Engineer: The target is a TIGR03618 family F420-dependent PPOX class oxidoreductase from Actinomycetota.

Target sequence: MEKLTERQAAFLHEEPNVAVVVALRDDGTPQQTVVWVDSDGEHVVLNLNNFRAKLEHMRRDPRVSVLTIDRTNPFRWLGVEGKVVEITTDGAYDHIVNQARIYLGRDTYALGEGEERILVKIRPDRVEARSIE

Starting minibinder: GEDVDEDELEAFLRALFAVLFRIIKRQMRDSDVEPDAIEYLLEQFKRRILRAMKANGASGEQYARAARILNRLIRRFLRRVARRDRRERRRR

Structure prediction before any mutation:
């Protein structure tokens, strides 16, 4: 449907803002939680550990929304409504290492006991942005 | 003196972060928030404290000591967060 522009994808990929992701519970009510966010140009990308309830929600119902607001400018934001199209462990560890560099300024990422990293790729359906274009 | 200031600094940082940790634990109750988001928040808070200390004339040694205290407090807390996160897989 609607696609991310290059500037919108770069906003998600390069700038360490905390995003809110909305997933749908069994009863259809929204679960809203804070996450780190990324983009590969086409998708909104999340990296979650295997203990997240939102993974079960997303597997059951792929409809999601992601709102990212610039941490230094509340008038600059990107809202994406879309669907989860992939949930995979492939490349997830290398990805979270890179996210730790962007968000924490660290070159390493230590997994906790029993922790697995999981990539979630979201295909946009509707994109609304302010001051990113 | 500096000896009193150093003891007071550690006590202050410990008390401040005990309050912050209590707030975070309350906000996390029955939540599905990634421990990474919590770590990001704590690192931002740590950086602001250290910046304020430097701006108010903290010596290099005082800065380094504060950083070590804060890193220890944050690491200990995040280990607890990780253990709780592993044990609690409830739907939220």
């Amino acid at each position: 449907m609607e696609k991310l522009t290059e500037r919108q994808a770069a906003f998600l990929h390069e700038e360490p803002n905390v995003a809110v992701v909305v997933a749908l519970r069994d009863d259809g009510t929204p679960q809203q939680t804070v996450v780190w966010v990324d983009s590969d140009g086409e998708h909104v990308v999340l990296n979650l550990n295997n203990f997240r309830a939102k993974l079960e929600h997303m597997r059951r119902d792929p409809r999601v929304s992601v709102l990212t607001i610039d941490r230094t400018n509340p008038f600059r934001w990107l809202g994406v409504e879309g669907k989860v199209v992939e949930i995979t462990t492939d490349g997830a560890y290398d990805h979270i290492v890179n996210q730790a560099r962007i968000y924490l300024g660290r070159d390493t990422y230590a997994l906790g006991e029993g922790e697995e990293r999981i990539l979630v790729k979201i295909r946009p359906d509707r994109v609304e942005a302010r001051s990113i274009e | 003196g500096e000896d009193v200031d150093e003891d007071e600094l550690e006590a202050f940082l410990r008390a401040l972060f005990a309050v912050l940790f209590r707030i975070i634990k309350r906000q996390m109750r029955d939540s599905d928030v990634e421990p990474d988001a919590i770590e990001y928040l704590l690192e931002q808070f740590k950086r602001r404290i250290l910046r304020a200390m430097k701006a108010n004339g903290a010596s290099g040694e005082q800065y380094a000591r504060a950083a070590r205290i804060l890193n220890r407090l944050i690491r200990r807390f995040l280990r607890r967060v990780a253990r709780r996160d592993r044990r609690e897989r409830r739907r939220r």

Analyst: All structures and binding changes here come from a model's predictions of each interface, not from measurements.

Engineer: Round 1 changes the binder's aspartate 32 to tryptophan, aspartate 36 to methionine and arginine 92 to glutamine. What do the originals touch, and what happens?

Analyst: Asp32 forms salt bridges with target Arg52 and Lys54, Asp36 pairs with target Arg117, and Arg92's backbone hydrogen-bonds to target Arg25 and His57. The variant scores far below the start and is dropped. It has no reliable bound arrangement. Lost charge pairing may matter, but the three effects can't be separated.

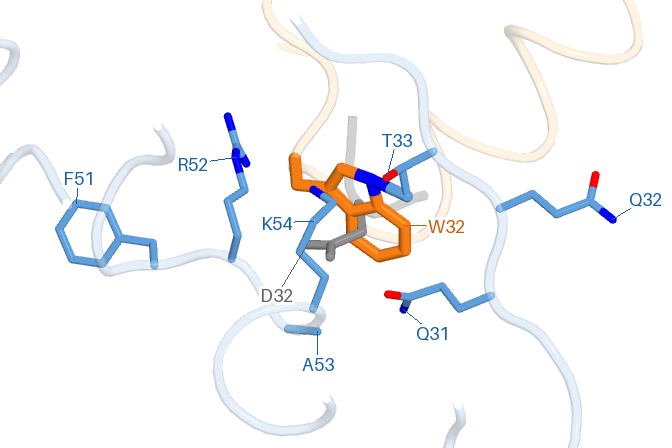
Binder aspartate 32 to tryptophan, with the old side chain gray, the new one orange, and target residues including Gln31, Arg52 and Lys54 blue. In every panel, a dashed line is a polar contact in that particular model; a bond that most other predictions lack is treated as absent in the text.

Engineer: What about valine 33 to isoleucine in round 2?

Analyst: This binder loop residue rests against target Val34, and its backbone bonds to target Arg52. Isoleucine scores about level with the start, which remains the running best. Both contacts persist, so the extra carbon seems to add little.

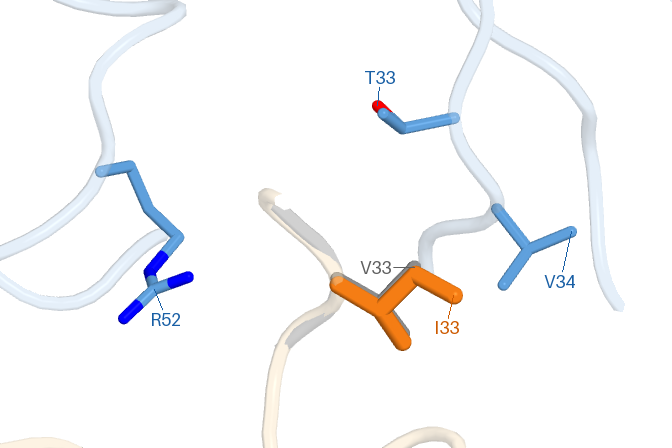
Binder valine 33 to isoleucine, beside target Thr33, Val34 and Arg52.

Engineer: Round 3 takes aspartate 32 to tyrosine.

Analyst: Besides its salt bridges, this loop aspartate hydrogen-bonds to target Gln31 and the backbone of target Ala53 and Lys54. Tyrosine is predicted to diminish binding sharply and isn't kept. The model can't place the binder with confidence. A bulky, neutral ring probably can't replace a compact carboxylate with so many polar partners.

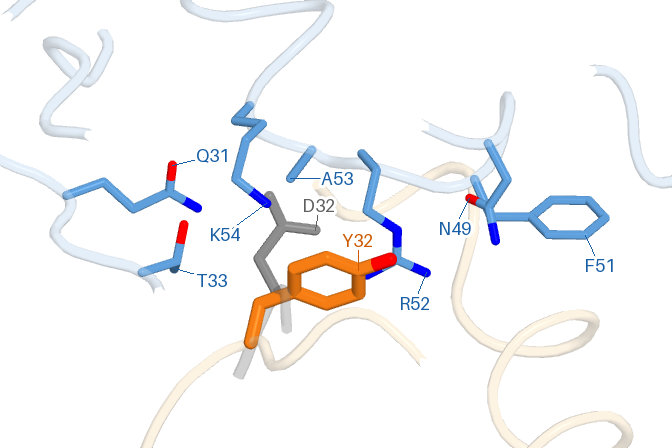
Binder aspartate 32 to tyrosine, overlaid on the earlier pose near target Gln31, Arg52 and Lys54.

Engineer: And aspartate 36 to tryptophan, in round 4?

Analyst: Asp36, in the binder's second helix, touches target Trp36, hydrogen-bonds to target Tyr109 and pairs with target Arg117. The variant scores below the running best, so aspartate stays. The new ring meets target Val18, Val35 and Trp36, but the binder shifts: its Glu34 loses a salt bridge to target Arg52, and its Tyr40 loses contacts with target Pro16 and Val18. The bulk likely unsettles its neighbors.

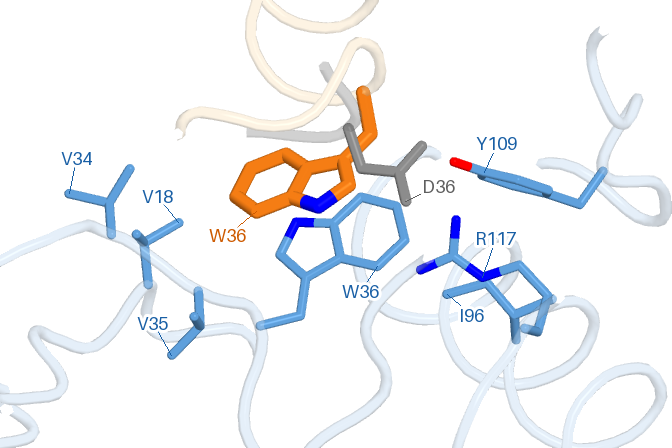
Binder aspartate 36 to tryptophan, among target Val18, Trp36, Tyr109 and Arg117.

Engineer: Round 5 changes arginine 92 to lysine.

Analyst: This is the binder's last residue, bonded through its backbone to target Arg25 and His57. Predicted binding hardly moves, and the running best stands. Lysine only grazes those residues, which suggests the bonds contribute little.

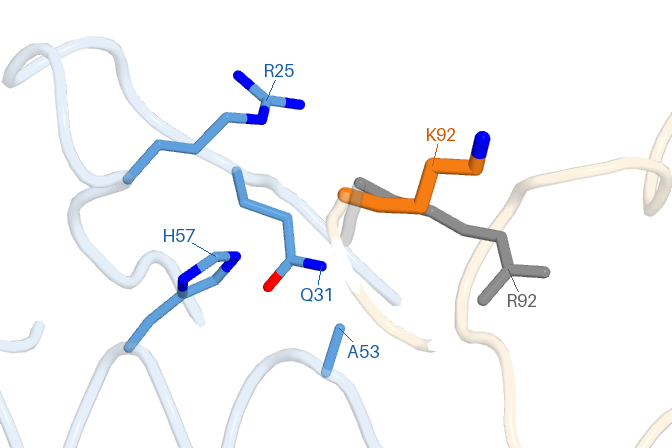
Binder arginine 92 to lysine, near target Arg25 and His57.

Engineer: Round 6 combines glutamate 39 to glycine, arginine 86 to glutamine and arginine 89 to glutamine.

Analyst: Glu39, in the binder's second helix, touches target Leu104 and pairs with target Arg106. Both arginines, in the third helix, lie against target Phe51, and Arg86 pairs with target Glu113. Together the mutations score far below the running best and are discarded. No dependable pose emerges. Lost salt bridges or a helix loosened by glycine could be responsible.

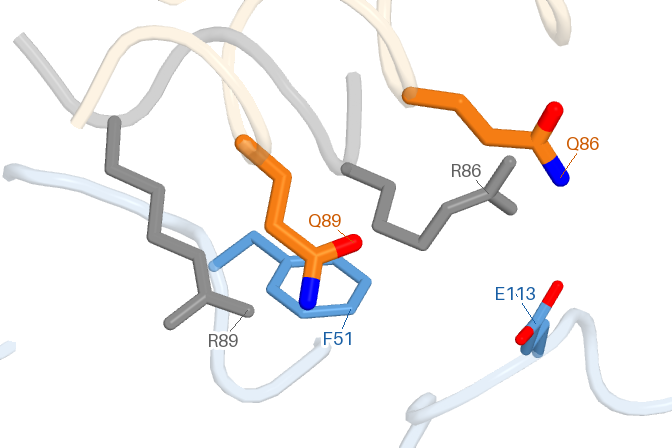
Binder arginine 86 to glutamine and arginine 89 to glutamine, with target Phe51 and Glu113.

Engineer: How does glutamate 34 to arginine fare in round 7?

Analyst: From the binder's loop, Glu34 bridges target Arg52 and Arg117 and bonds to the backbone of target Asn49. Arginine is predicted to diminish binding greatly, so it is set aside. The binder's placement becomes uncertain, plausibly because a positive charge is repelled between two target arginines.

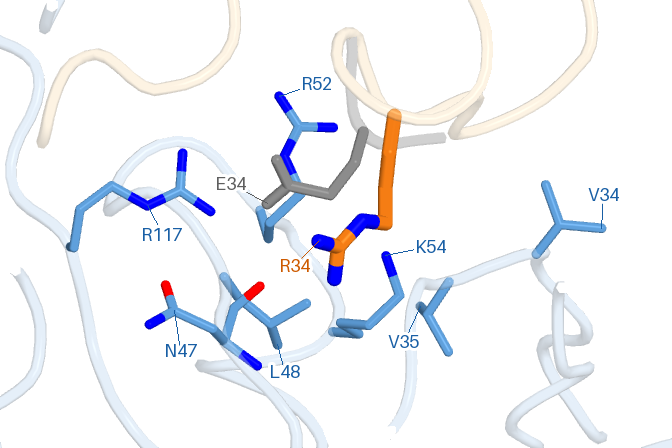
Binder glutamate 34 to arginine, overlaid on the earlier pose near target Arg52 and Arg117.

Engineer: Round 8 is alanine 37 to methionine.

Analyst: Ala37, in the binder's second helix, only brushes target Val34 and Trp36. Methionine scores above the running best and is carried forward. It reaches target Val18, Val34, Val35 and Trp36. Covering this hydrophobic patch apparently outweighs losses elsewhere, including the salt bridge from binder Glu34 to target Arg52.

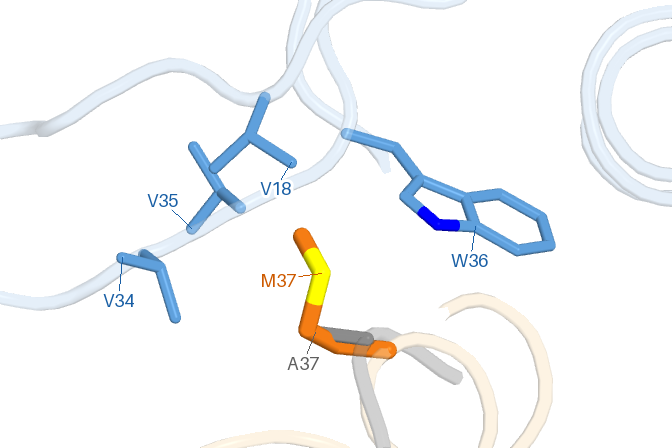
Binder alanine 37 to methionine, with target Val18, Val34, Val35 and Trp36.

Engineer: What does arginine 89 to tyrosine do in round 9?

Analyst: In the running best, binder Arg89 scarcely reaches target Phe51 and Ala53. The mutation is predicted to boost binding and joins Met37 in the design. Tyrosine settles against target Phe51, and an exposed aromatic ring probably suits an aromatic partner. Binder Glu34 also regains its bridge to target Arg52, while binder Arg92 contacts target Ala53 and the backbone of Phe51.

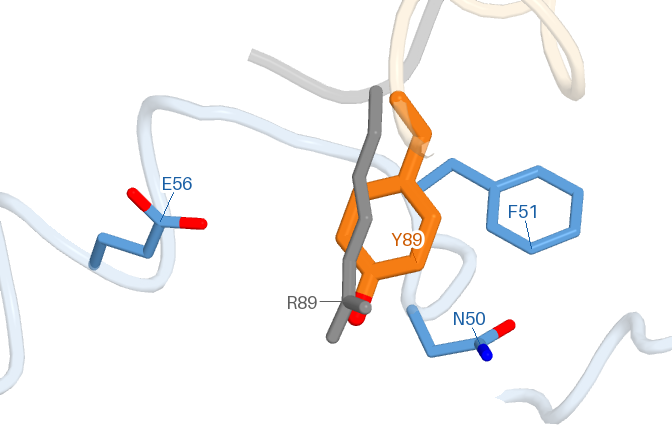
Binder arginine 89 to tyrosine, near target Asn50, Phe51 and Glu56.

Engineer: Round 10 brings aspartate 36 to phenylalanine, aspartate 85 to tyrosine and arginine 92 to aspartate.

Analyst: Binder Asp36 still engages target Trp36, Tyr109 and Arg117, and Arg92 has the contacts just described. Asp85, in the third helix, bonds to target Asn49, touches target Phe51 and pairs with target Arg52. This set scores far below the running best and is dropped. Without a trustworthy pose, I can only suspect crowding and the removal of two acids facing arginines.

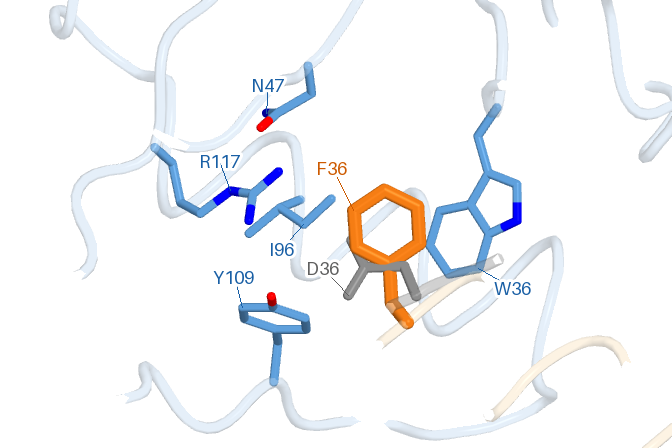
Binder aspartate 36 to phenylalanine, beside target Trp36, Tyr109 and Arg117.

Engineer: Round 11 has aspartate 32 to threonine, arginine 47 to phenylalanine and aspartate 85 to arginine.

Analyst: Both binder aspartates pair with target Arg52, while Arg47, in the second helix, bonds to the backbone of target Leu104. The combination is predicted to diminish binding severely and isn't retained. Its contacts can't be read reliably. Removing two acids and adding a positive charge near target Arg52 is a likely cause, though no mutation is isolated.

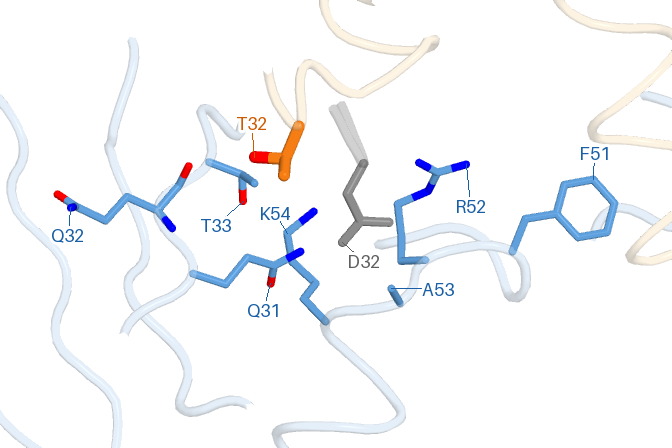
Binder aspartate 32 to threonine, overlaid on the earlier pose near target Gln31, Arg52 and Lys54.

Engineer: What about glutamate 34 to aspartate in round 12?

Analyst: Binder Glu34 touches target Leu48 and Asn49 and bridges target Arg52 and Arg117. Aspartate scores about the same, so glutamate stays. The shorter acid loses the Arg52 bridge but keeps the one to Arg117 and the bond to Asn49's backbone, which appears to be enough.

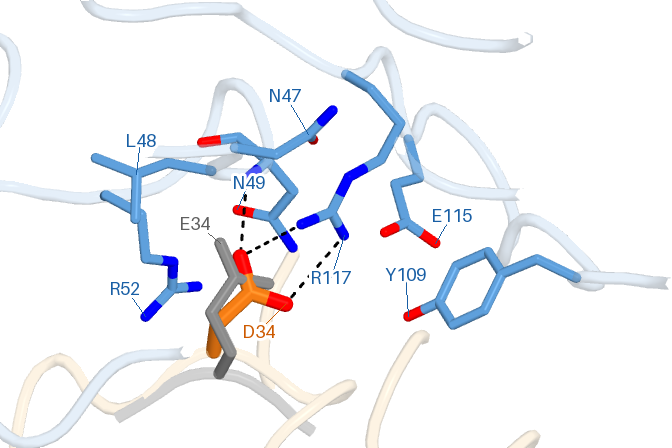
Binder glutamate 34 to aspartate, among target Asn49, Arg52, Glu115 and Arg117.

Engineer: Round 13 changes methionine 37 to isoleucine.

Analyst: Binder Met37 covers target Val18, Val34, Val35 and Trp36. Expected binding is essentially unchanged, and methionine remains. Isoleucine touches the same residues, suggesting the patch accepts hydrophobic side chains of either shape.

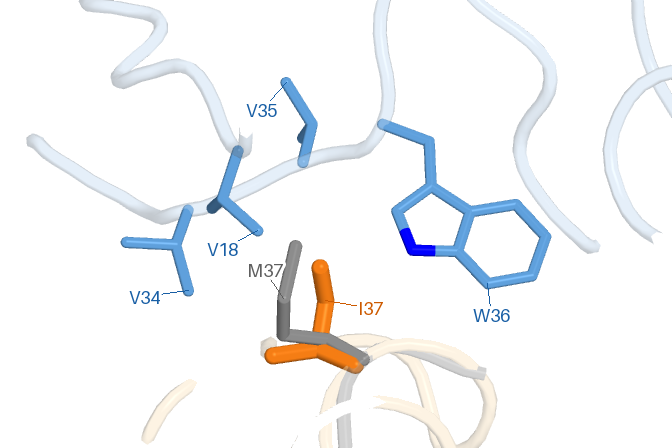
Binder methionine 37 to isoleucine, with target Val18, Val34, Val35 and Trp36.

Engineer: Round 14 combines aspartate 7 to glycine, aspartate 36 to serine and alanine 82 to arginine.

Analyst: Binder Asp7, in the first helix, and Ala82, in the third, have no consistent target contact. Asp36 touches target Trp36, bonds to target Tyr109 and pairs with target Arg117. The trio scores above the running best and replaces it. Serine gives up those polar bonds but stays against both rings. Binder Arg82 reaches target Ala110 and Gly112, binder Glu43 gains a salt bridge to target Arg106, and Gly7 makes no steady contact. The added contacts may explain the gain, but no single mutation can be credited.

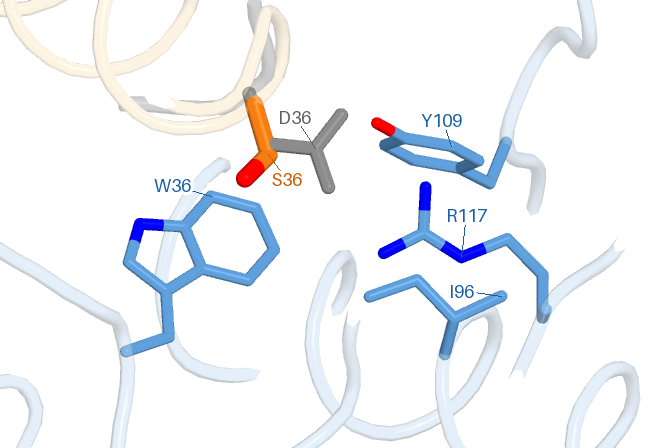
Binder aspartate 36 to serine, beside target Trp36, Tyr109 and Arg117.

Engineer: Round 15 applies glutamate 34 to aspartate to this new design.

Analyst: Binder Glu34 still bridges target Arg52 and Arg117. The variant again scores roughly level, leaving the running best in place. Aspartate now keeps both bridges and the bond to target Asn49's backbone, so charge seems to matter more than length.

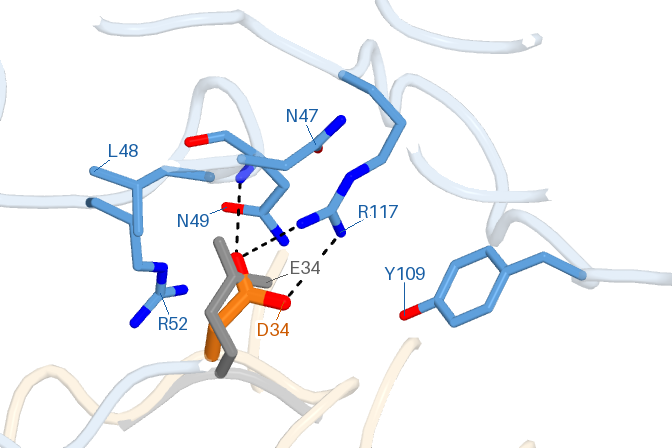
Binder glutamate 34 to aspartate, near target Asn49, Arg52 and Arg117.

Engineer: Round 16 has valine 33 to alanine, glutamate 34 to glutamine and methionine 37 to alanine.

Analyst: Binder Val33 touches target Val34, Glu34 pairs with the two target arginines, and Met37 lies on target Val18, Val34 and Val35. These mutations are predicted to diminish binding steeply and aren't adopted. Binder Ala33 keeps only its backbone bond, and Ala37 reaches only target Val34. Binder Gln34 hydrogen-bonds to target Arg117 but forms no salt bridges. Lost charge and thinner hydrophobic packing may both contribute.

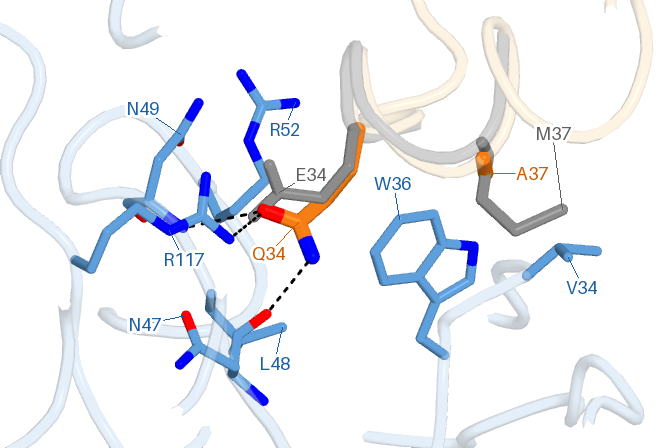
Binder glutamate 34 to glutamine and methionine 37 to alanine, with target Val34, Trp36, Arg52 and Arg117.

Engineer: Which design is best overall?

Analyst: The one from round 14, which scores far above the start. It carries aspartate 7 to glycine, aspartate 36 to serine, alanine 37 to methionine, alanine 82 to arginine and arginine 89 to tyrosine.

Its sequence: GEDVDEGELEAFLRALFAVLFRIIKRQMRDSDVEPSMIEYLLEQFKRRILRAMKANGASGEQYARAARILNRLIRRFLRRVRRRDRREYRRR

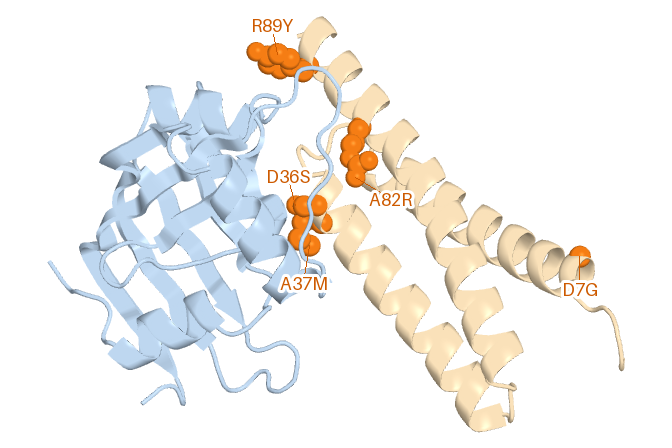
The final complex, with the target pale blue, the binder pale orange and side chains that differ from the start as orange spheres.

Engineer: So what does this target want from a binder?

Analyst: The predictions favor an acidic loop facing target Arg52, Lys54 and Arg117, with aspartate at binder position 32 and either acid at 34. They favor methionine or isoleucine at 37 for the hydrophobic patch around target Val18 and Val34, and tyrosine at 89 against target Phe51. Binder position 33 accepts valine or isoleucine, while 36 appears to suit something small, such as serine or aspartate.

Other contacts look worth keeping, though none is tested alone. Binder Tyr40 lies among target Val18, Trp36, Tyr103 and Leu104. Binder Glu39 and Glu43 pair with target Arg106, binder Asp85 with target Arg52, and binder Arg86 with target Glu113, while binder Arg82 rests on the same target loop as that glutamate.

The predictions argue against large aromatic side chains at binder positions 32 and 36, a positive charge at 34, and combinations that strip away several salt bridges at once.